The target was the arginine repressor of a bacterium in the Terrabacteria group, possibly represented by a single domain. Its binding site was a largely helical surface with a hydrophobic center, an arginine-rich rim and an adjoining glycine-rich loop.

Target sequence: MAGRSAGRTPPRDAGRSDREHRIREIIARHPVGTQEELAATLRRQGLAVTQATVSRDIKRLGLVKAPSGDGRPRYVLPERPSPVDVLRRLRLAIDEYVLSIDAGEDLVVIHTLTGCANAVAEAVDAMAWEDVVGTVAGDNTILVVPRRRAARARVLGRLRALIEGGLGDHRR

Starting minibinder, 79 residues: MVLDLEFKDGKYYLYVYKDEDSEEPEYSVEVDAPPEISEELLVIQMIFELINKGVDYEEAKEIAKIFKELVKEIREANQ

Predicted complex (target, then binder):
Amino acid sequence: MAGRSAGRTPPRDAGRSDREHRIREIIARHPVGTQEELAATLRRQGLAVTQATVSRDIKRLGLVKAPSGDGRPRYVLPERPSPVDVLRRLRLAIDEYVLSIDAGEDLVVIHTLTGCANAVAEAVDAMAWEDVVGTVAGDNTILVVPRRRAARARVLGRLRALIEGGLGDHRR
Amino acid sequence: MVLDLEFKDGKYYLYVYKDEDSEEPEYSVEVDAPPEISEELLVIQMIFELINKGVDYEEAKEIAKIFKELVKEIREANQ
Repeated sequence: MAGRSAGRTPPRDAGRSDREHRIREIIARHPVGTQEELAATLRRQGLAVTQATVSRDIKRLGLVKAPSGDGRPRYVLPERPSPVDVLRRLRLAIDEYVLSIDAGEDLVVIHTLTGCANAVAEAVDAMAWEDVVGTVAGDNTILVVPRRRAARARVLGRLRALIEGGLGDHRR
Repeated sequence: MVLDLEFKDGKYYLYVYKDEDSEEPEYSVEVDAPPEISEELLVIQMIFELINKGVDYEEAKEIAKIFKELVKEIREANQ
């Protein structure tokens, strides 16, 4: 089994983490009911975005429309997302930001685009895997702490499945 | 190894038998299949559940290939 090398994919947009943070702030402060409204608000804040980019952000963040006090649906971040939604968010974060994974004797190491490690680590933490004690994120590197030696193998397998798209057809 | 797949109440159940003469599965795993879930996420969930049962990653991938084909058969039968 070959060791892990540095990532082979082209760099992703390093500004996504900032845009996702902005989106969370916008929907927390204002009723936003359409993708067009969200895109317009982001543009007023100086972010050059397309509706397609906003649509992908909505899926990645897990935003849903919920009734509001005036009866018009607005985007909210669900307080308790479903397990499949949590998995979807992790898969998208890995697809977008992760360059490679590797393992040392006691730890699993995830390499990311610069500035993206926190977003990926948050998505891993949201899975609430019993096999994981916790994570530590730098700017481009995540240390995943397995509960024990056998847990490390399981965690690594899960992360490889996520990076490879399940069956090894998807290279990152 | 013999695999049998059932779809019930929004979940897929995979039963893994040692051979065709076995009356009980060696183990089983289940994955949630909400509407519009992608085939990719179904396969990833199956690999996770197999790993939870102690199957190593490479063997889990081979089982998941068969699972993927069985899912297609069920979906085609239920069109």

All structures were computer models, and every effect on binding was a prediction drawn from them, not a measurement. Below, residues numbered up to 79 belong to the binder, and those with higher numbers to the target.

In the starting model, binder helix 1 laid Leu41, Ile44, Ile47, Phe48 and Ile51 across the surface around target Leu87, Arg158, Ala161 and Leu162. Helix 2 reached target Glu164 and Leu167. Each design was derived from, and compared with, the best one so far, termed the incumbent.

Design 1 carried p.Asn52Asp + p.Lys68Arg. Asn52 in helix 1 had hydrogen-bonded to target Arg158, and Lys68 in helix 2 had rested against Leu167. The pair was predicted to stabilize the complex, and this design became the incumbent. Asp52 formed a salt bridge with Arg158, although it lay near the like-charged Asp131. Arg68 stayed on Leu167, while Ile44 gained contact with Gly166 and Lys61 with Leu167. The new charge pair plausibly outweighed the repulsion, but neither substitution was tested alone.

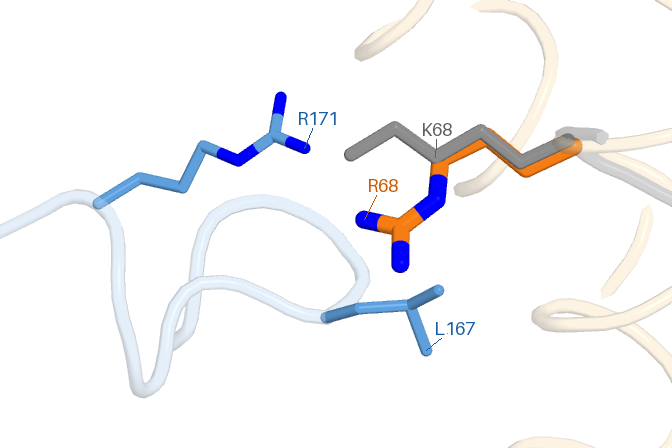
Substitution p.Lys68Arg near target Leu167 and Arg171, with the old side chain in gray, the new one in orange and target residues in blue. Dashes in these pictures mark polar contacts in a single prediction; the text follows the consensus of the predictions, so the two can differ.

Design 2 combined p.Leu41Val + p.Ile44Tyr + p.Arg68His. Leu41 had contacted target Leu87 and Arg88, Ile44 had nestled among Leu87, Leu162, Gly165 and Gly166, and Arg68 had touched Leu167. The design ranked far lower. No reliable binding arrangement emerged; a bulky, hydroxyl-bearing tyrosine may have fitted poorly in the space that isoleucine had filled.

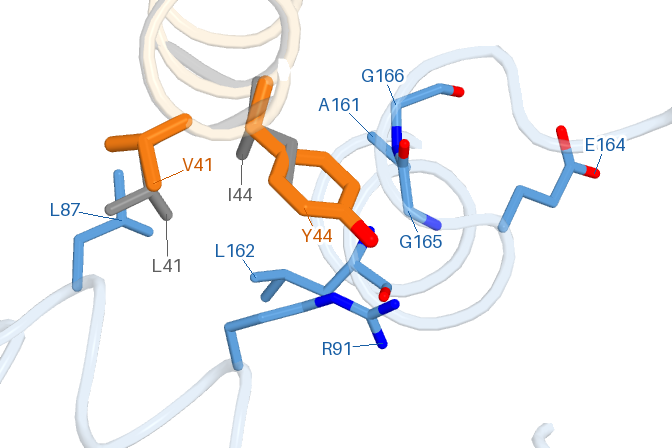
Substitutions p.Ile44Tyr + p.Leu41Val, superimposed on the incumbent's pose, with target Leu87, Leu162 and Gly165.

In design 3, p.Ile44Phe + p.Gln45Tyr replaced the same central isoleucine and its neighbor, which had also touched target Leu87. Predicted affinity was much lower. Phe44 reached Arg91 and Ala161 but left Leu87, while Tyr45 kept Leu87 and hydrogen-bonded to the Pro83 backbone. Binder Glu40, Val43 and Tyr57 lost contact with Gly165, Gly166 and Gly157, respectively. Glycines allow a very close approach, which the larger rings may have obstructed.

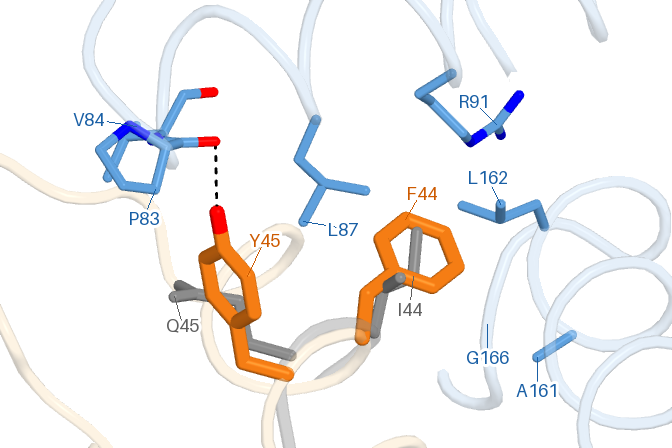
Substitutions p.Ile44Phe + p.Gln45Tyr among target Pro83, Leu87, Arg91 and Leu162.

Design 4 introduced p.Leu41Val + p.Lys61Arg. Leu41 had lain against target Leu87 and Arg88, and Lys61 in helix 2 had paired with Glu164 and touched Leu167. The result was inferior by the score. Arg61 preserved the salt bridge and hydrogen-bonded to the Leu167 backbone, but Val41 no longer reached Arg88. Valine's shorter reach and lower helix propensity offered a possible explanation.

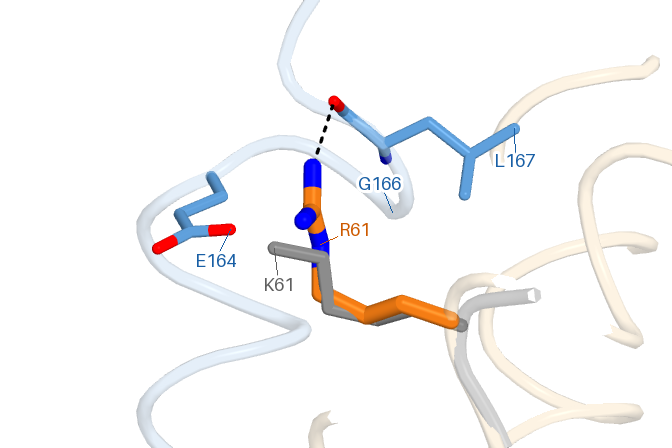
Substitution p.Lys61Arg beside target Glu164, Gly166 and Leu167.

Design 5, p.Leu41Gln + p.Arg68Phe, altered the leucine on target Leu87 and Arg88 and the arginine on Leu167. It was expected to reduce affinity sharply. Gln41 retained Leu87 and hydrogen-bonded to the Val84 backbone but lost Arg88, and Phe68 remained on Leu167. Ile37 also parted from Val84, and Lys61 from Leu167. A hydrogen bond may have been poor compensation for leucine's nonpolar packing.

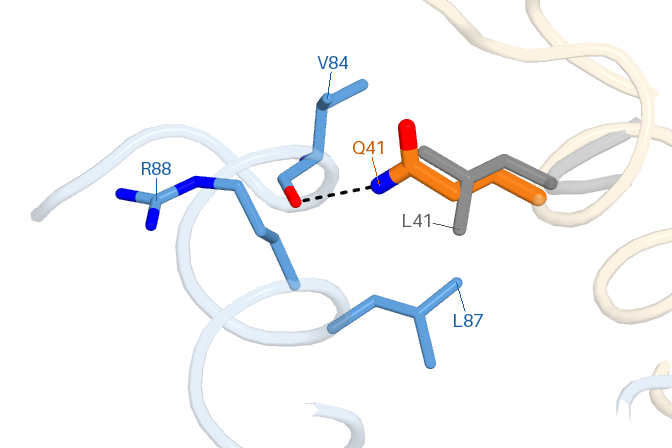
Substitution p.Leu41Gln with target Val84, Leu87 and Arg88, the previous binder superimposed on the new pose.

Design 6 comprised p.Val31Ala + p.Glu36Asp + p.Arg75Glu, in strand 3, the following loop and helix 2, respectively. None of the original residues had made persistent contact with the target. This design ranked higher and became the incumbent. The replacements made no persistent contact either, and Ile37 now only grazed Val84, so the contacts did not explain the gain. An effect on the binder's conformation, or a more negative charge facing an arginine-rich target, remained possible.

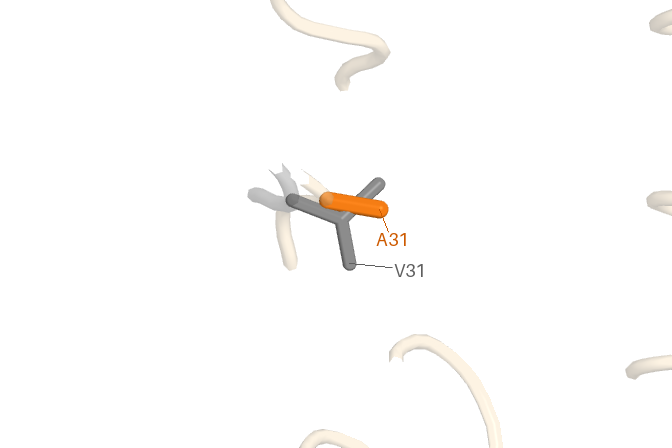
Substitution p.Val31Ala, with no target residue near enough to be drawn.

Design 7 applied p.Glu40Leu + p.Lys61Gly. Glu40 in helix 1 had formed a salt bridge with target Arg91 and touched Gly165, while Lys61 had paired with Glu164. The substitutions were predicted to destabilize the complex severely. The binder could not be placed with confidence, perhaps because both charge pairs were removed and glycine also tends to weaken helices.

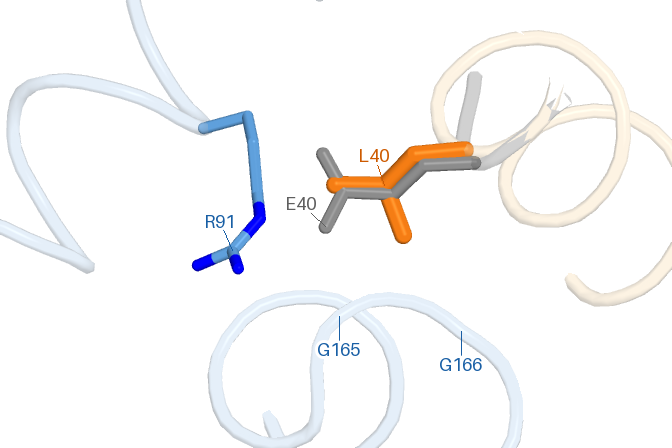
Substitution p.Glu40Leu, overlaid on the incumbent's pose, near target Arg91, Gly165 and Gly166.

In design 8, the substitutions were p.Ile37Trp + p.Tyr57Lys. Loop residue Ile37 had only brushed target Val84 and Arg88; Tyr57 in helix 2 had covered Gly157, Arg160 and Ala161 and hydrogen-bonded to Glu164. By the score, the design was greatly inferior, and its binding geometry was uncertain. Lysine probably could not replace the flat ring against the target helix, although the bulky tryptophan may also have contributed.

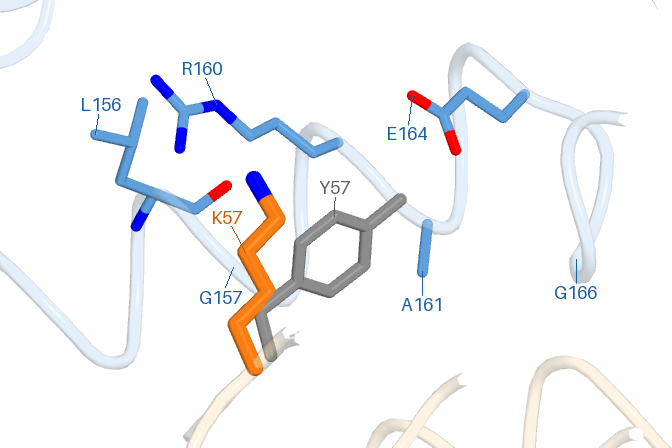
Substitution p.Tyr57Lys, placed on the incumbent's pose, with target Gly157, Arg160, Ala161 and Glu164.

Design 9 contained p.Gln45Arg + p.Ile51Val + p.Lys61Thr. Gln45 had touched target Leu87, Ile51 had fitted against Arg154, Gly157 and Arg158, and Lys61 had bridged to Glu164. Predicted affinity was far lower, and no dependable pose was obtained. Likely liabilities included the missing salt bridge, reduced packing at position 51 and an added positive charge near the target's arginines.

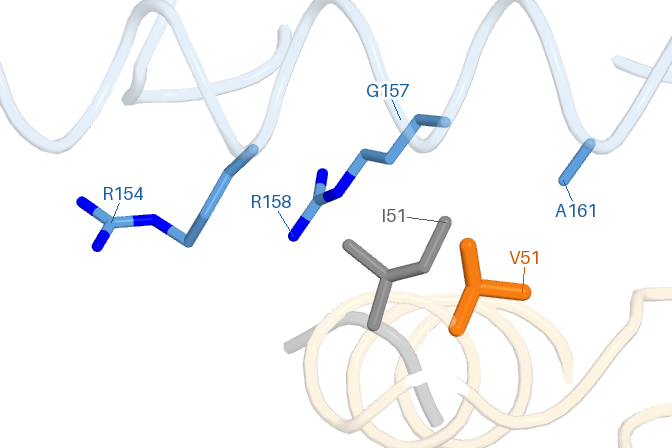
Substitution p.Ile51Val facing target Arg154, Gly157, Arg158 and Ala161.

Design 10 paired p.Leu41Tyr + p.Lys61Asn. In the incumbent, Leu41 had contacted target Leu87, Arg88 and Arg91, and Lys61 had paired with Glu164. It ranked much lower. Tyr41 lay on Val84 and Leu87, away from both arginines, and Pro34 lost Val84. Asn61 touched Leu167 without engaging Glu164. A new salt bridge from binder Glu58 to Arg160 apparently did not offset these losses.

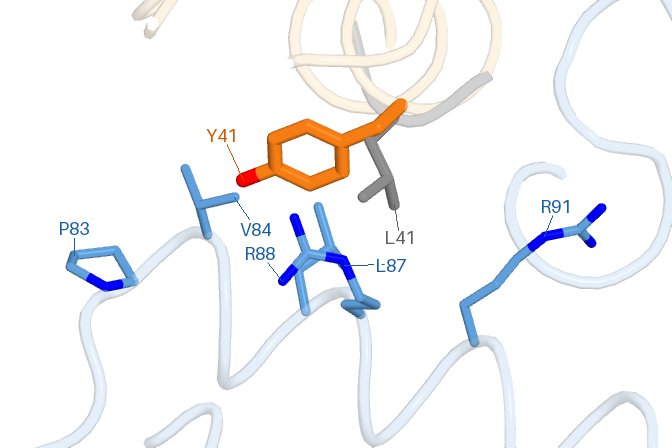
Substitution p.Leu41Tyr among target Val84, Leu87, Arg88 and Arg91.

Design 11 carried p.Pro34Leu + p.Ile37Tyr + p.Val43Tyr. In the loop, Pro34 had rested on target Val84 and Ile37 had skimmed Val84 and Arg88; Val43 in helix 1 had met Gly166 and Leu167. A large destabilization of the complex was predicted. The binder shifted, with Leu34 and Tyr37 on Val84, Tyr43 on Gly165 and a backbone hydrogen bond linking Asp36 to Arg88. Glu40 lost Gly165, Ile44 lost Leu87 and Lys65 lost Leu167, suggesting that added bulk at the edges had displaced the central packing.

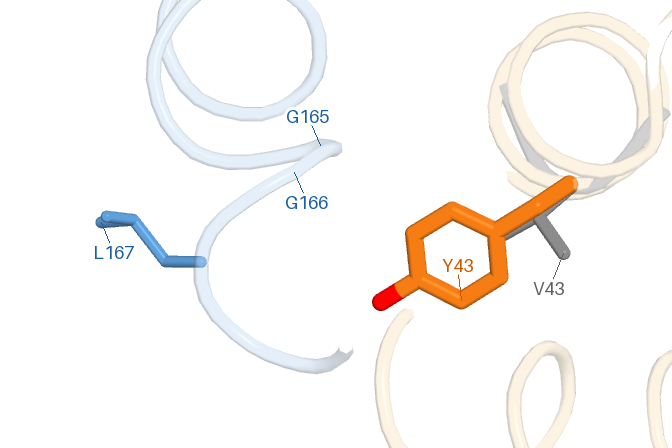
Substitution p.Val43Tyr beside target Gly165, Gly166 and Leu167.

Design 12, p.Ile51Thr + p.Arg68Leu, replaced the isoleucine on target Arg154, Gly157 and Arg158 and the arginine on Leu167. The pair was expected to reduce affinity greatly. Thr51 made only glancing contact with Arg154, Leu68 had no lasting partner, and Tyr57 lost Gly157. The smaller, polar threonine probably failed to cover the nonpolar stems of the target arginines, and leucine may have lacked reach.

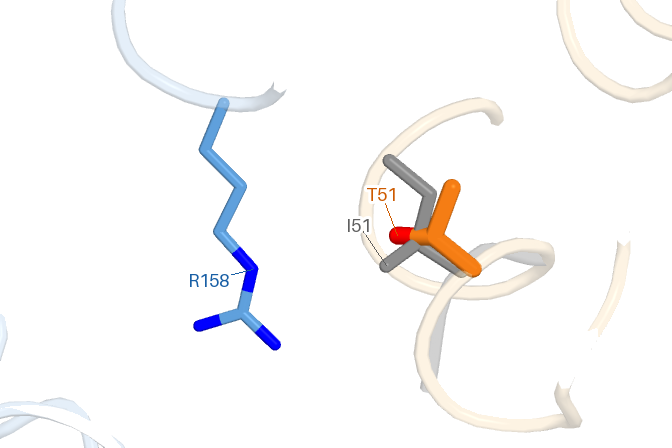
Substitution p.Ile51Thr near target Arg158, the previous binder overlaid on the new pose.

Design 13 introduced p.Ile37Phe + p.Lys65Leu. Ile37 had lain at the fringe of target Val84 and Arg88, and Lys65 in helix 2 had leaned on Leu167. The design ranked lower. Phe37 settled on Val84, Leu65 kept Leu167 and Asp52 was no longer close to Asp131, but Ile44 lost Leu87. A peripheral contact may thus have been gained at the expense of a central one.

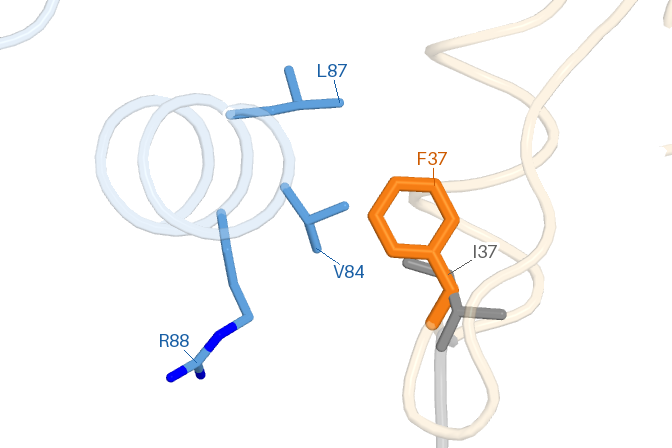
Substitution p.Ile37Phe with target Val84, Leu87 and Arg88.

Design 14 combined p.Glu40Asp + p.Leu41Pro + p.Arg68Met. Glu40 had engaged target Arg91 and Gly165, Leu41 had spanned Leu87, Arg88 and Arg91, and Arg68 had touched Leu167. It was far inferior by the score and yielded no trustworthy model of the complex. Proline may have distorted helix 1, and the shorter aspartate may have struggled to reach Arg91.

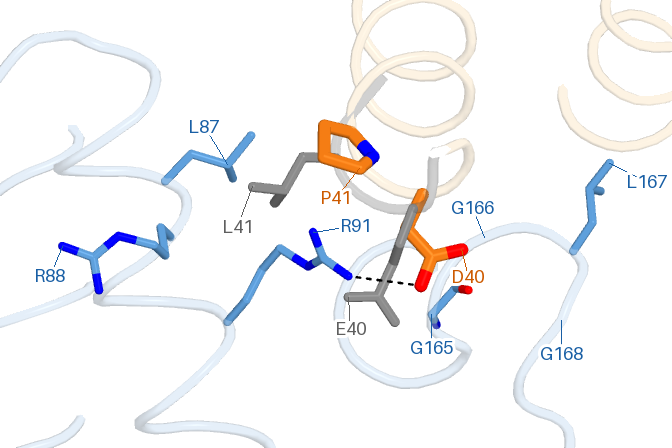
Substitutions p.Glu40Asp + p.Leu41Pro near target Leu87, Arg88, Arg91 and Gly165.

In design 15, p.Ile44Ser + p.Ala64Gly + p.Arg68Val changed the isoleucine between target Leu87, Leu162 and the glycine-rich loop, along with two helix 2 residues. Of these, Ala64 had grazed Leu167 and Arg68 had lain against it. Predicted affinity was much lower. The pose shifted, Ser44 scarcely reached Leu87 and Leu162, and Glu40 lost Gly165. Gly64 and Val68 met Leu167 much as their predecessors had, so lost hydrophobic bulk at position 44 was a plausible contributor.

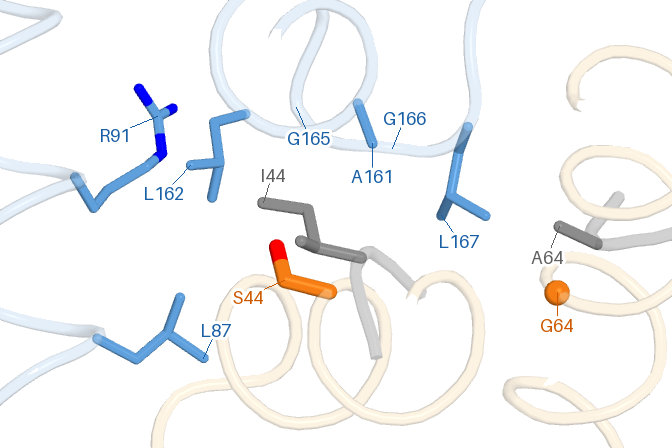
Substitutions p.Ile44Ser + p.Ala64Gly with target Leu87, Leu162, Gly166 and Leu167.

Design 16 comprised p.Leu41Val + p.Ile47Lys. Leu41 had covered target Leu87, Arg88 and Arg91, while Ile47, further along helix 1, had sat on Ala161 and Gly166. These substitutions were predicted to destabilize the complex strongly, and the binder's placement was unresolved. Burying a lysine charge against small, uncharged residues was probably costly, in addition to any effect of shortening position 41.

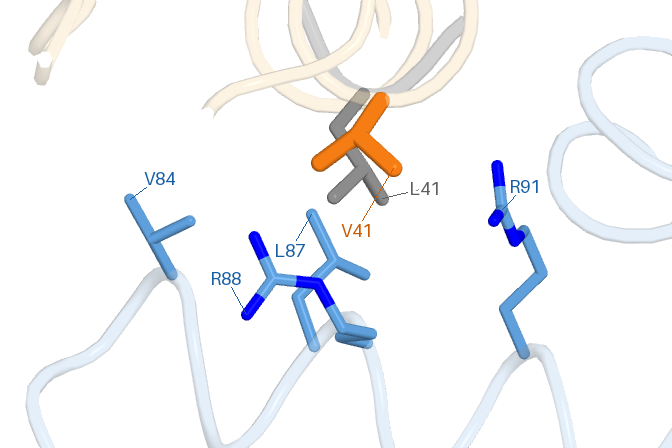
Substitution p.Leu41Val beside target Val84, Leu87, Arg88 and Arg91.

Design 17 applied p.Glu40Trp + p.Phe48Ile + p.Lys65Arg. Glu40 had paired with target Arg91, Phe48 in helix 1 had lodged among Leu87, Trp129, Arg158 and Leu162, and Lys65 had touched Leu167. The design ranked far lower, with no well-defined pose. Isoleucine may have underfilled the space left by the phenyl ring, and tryptophan could not supply the salt bridge.

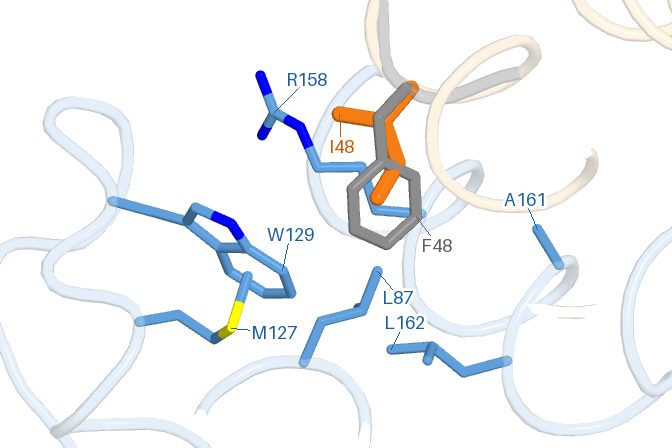
Substitution p.Phe48Ile, superimposed on the incumbent's pose, among target Leu87, Trp129, Arg158 and Leu162.

Design 6 was the best overall and ranked far higher than the starting binder. It had accumulated p.Val31Ala + p.Glu36Asp + p.Asn52Asp + p.Lys68Arg + p.Arg75Glu. Its interface was predicted with confidence, retained the original hydrophobic side chains and included a contact between binder Asp32 and target Val84.

Final sequence: MVLDLEFKDGKYYLYVYKDEDSEEPEYSVEADAPPDISEELLVIQMIFELIDKGVDYEEAKEIAKIFRELVKEIEEANQ

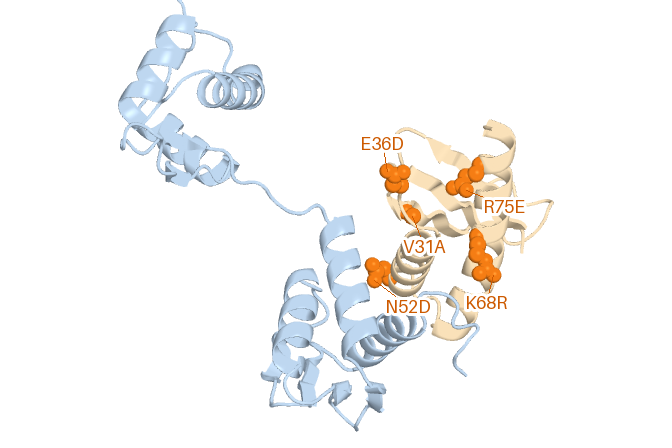
The whole final complex, with the target in pale blue, the binder in pale orange and side chains that differ from the start as orange spheres.

The predictions favored a binder built around a closely fitted hydrophobic helix face, although substitutions always came in groups and preferences at single positions were therefore inferred. Aliphatic Leu41 and Ile44 and aromatic Phe48 covered the patch around target Leu87 and Leu162. Compact, nonpolar Val43, Ile47 and Ile51 suited the flat stretches at the target's glycines and Ala161, as did the ring of Tyr57. At the rim, the predictions favored complementary charges: Glu40 for Arg91, Asp52 for Arg158 and Lys61 for Glu164, with the long side chains of Lys65 and Arg68 lying on Leu167. They disfavored designs that put aromatic rings at positions 37, 41, 43 or 44, made the hydrophobic face smaller or more polar, removed salt bridges, or introduced proline or glycine into the helices. Extra peripheral contacts generally did not make up for disturbed packing at the center.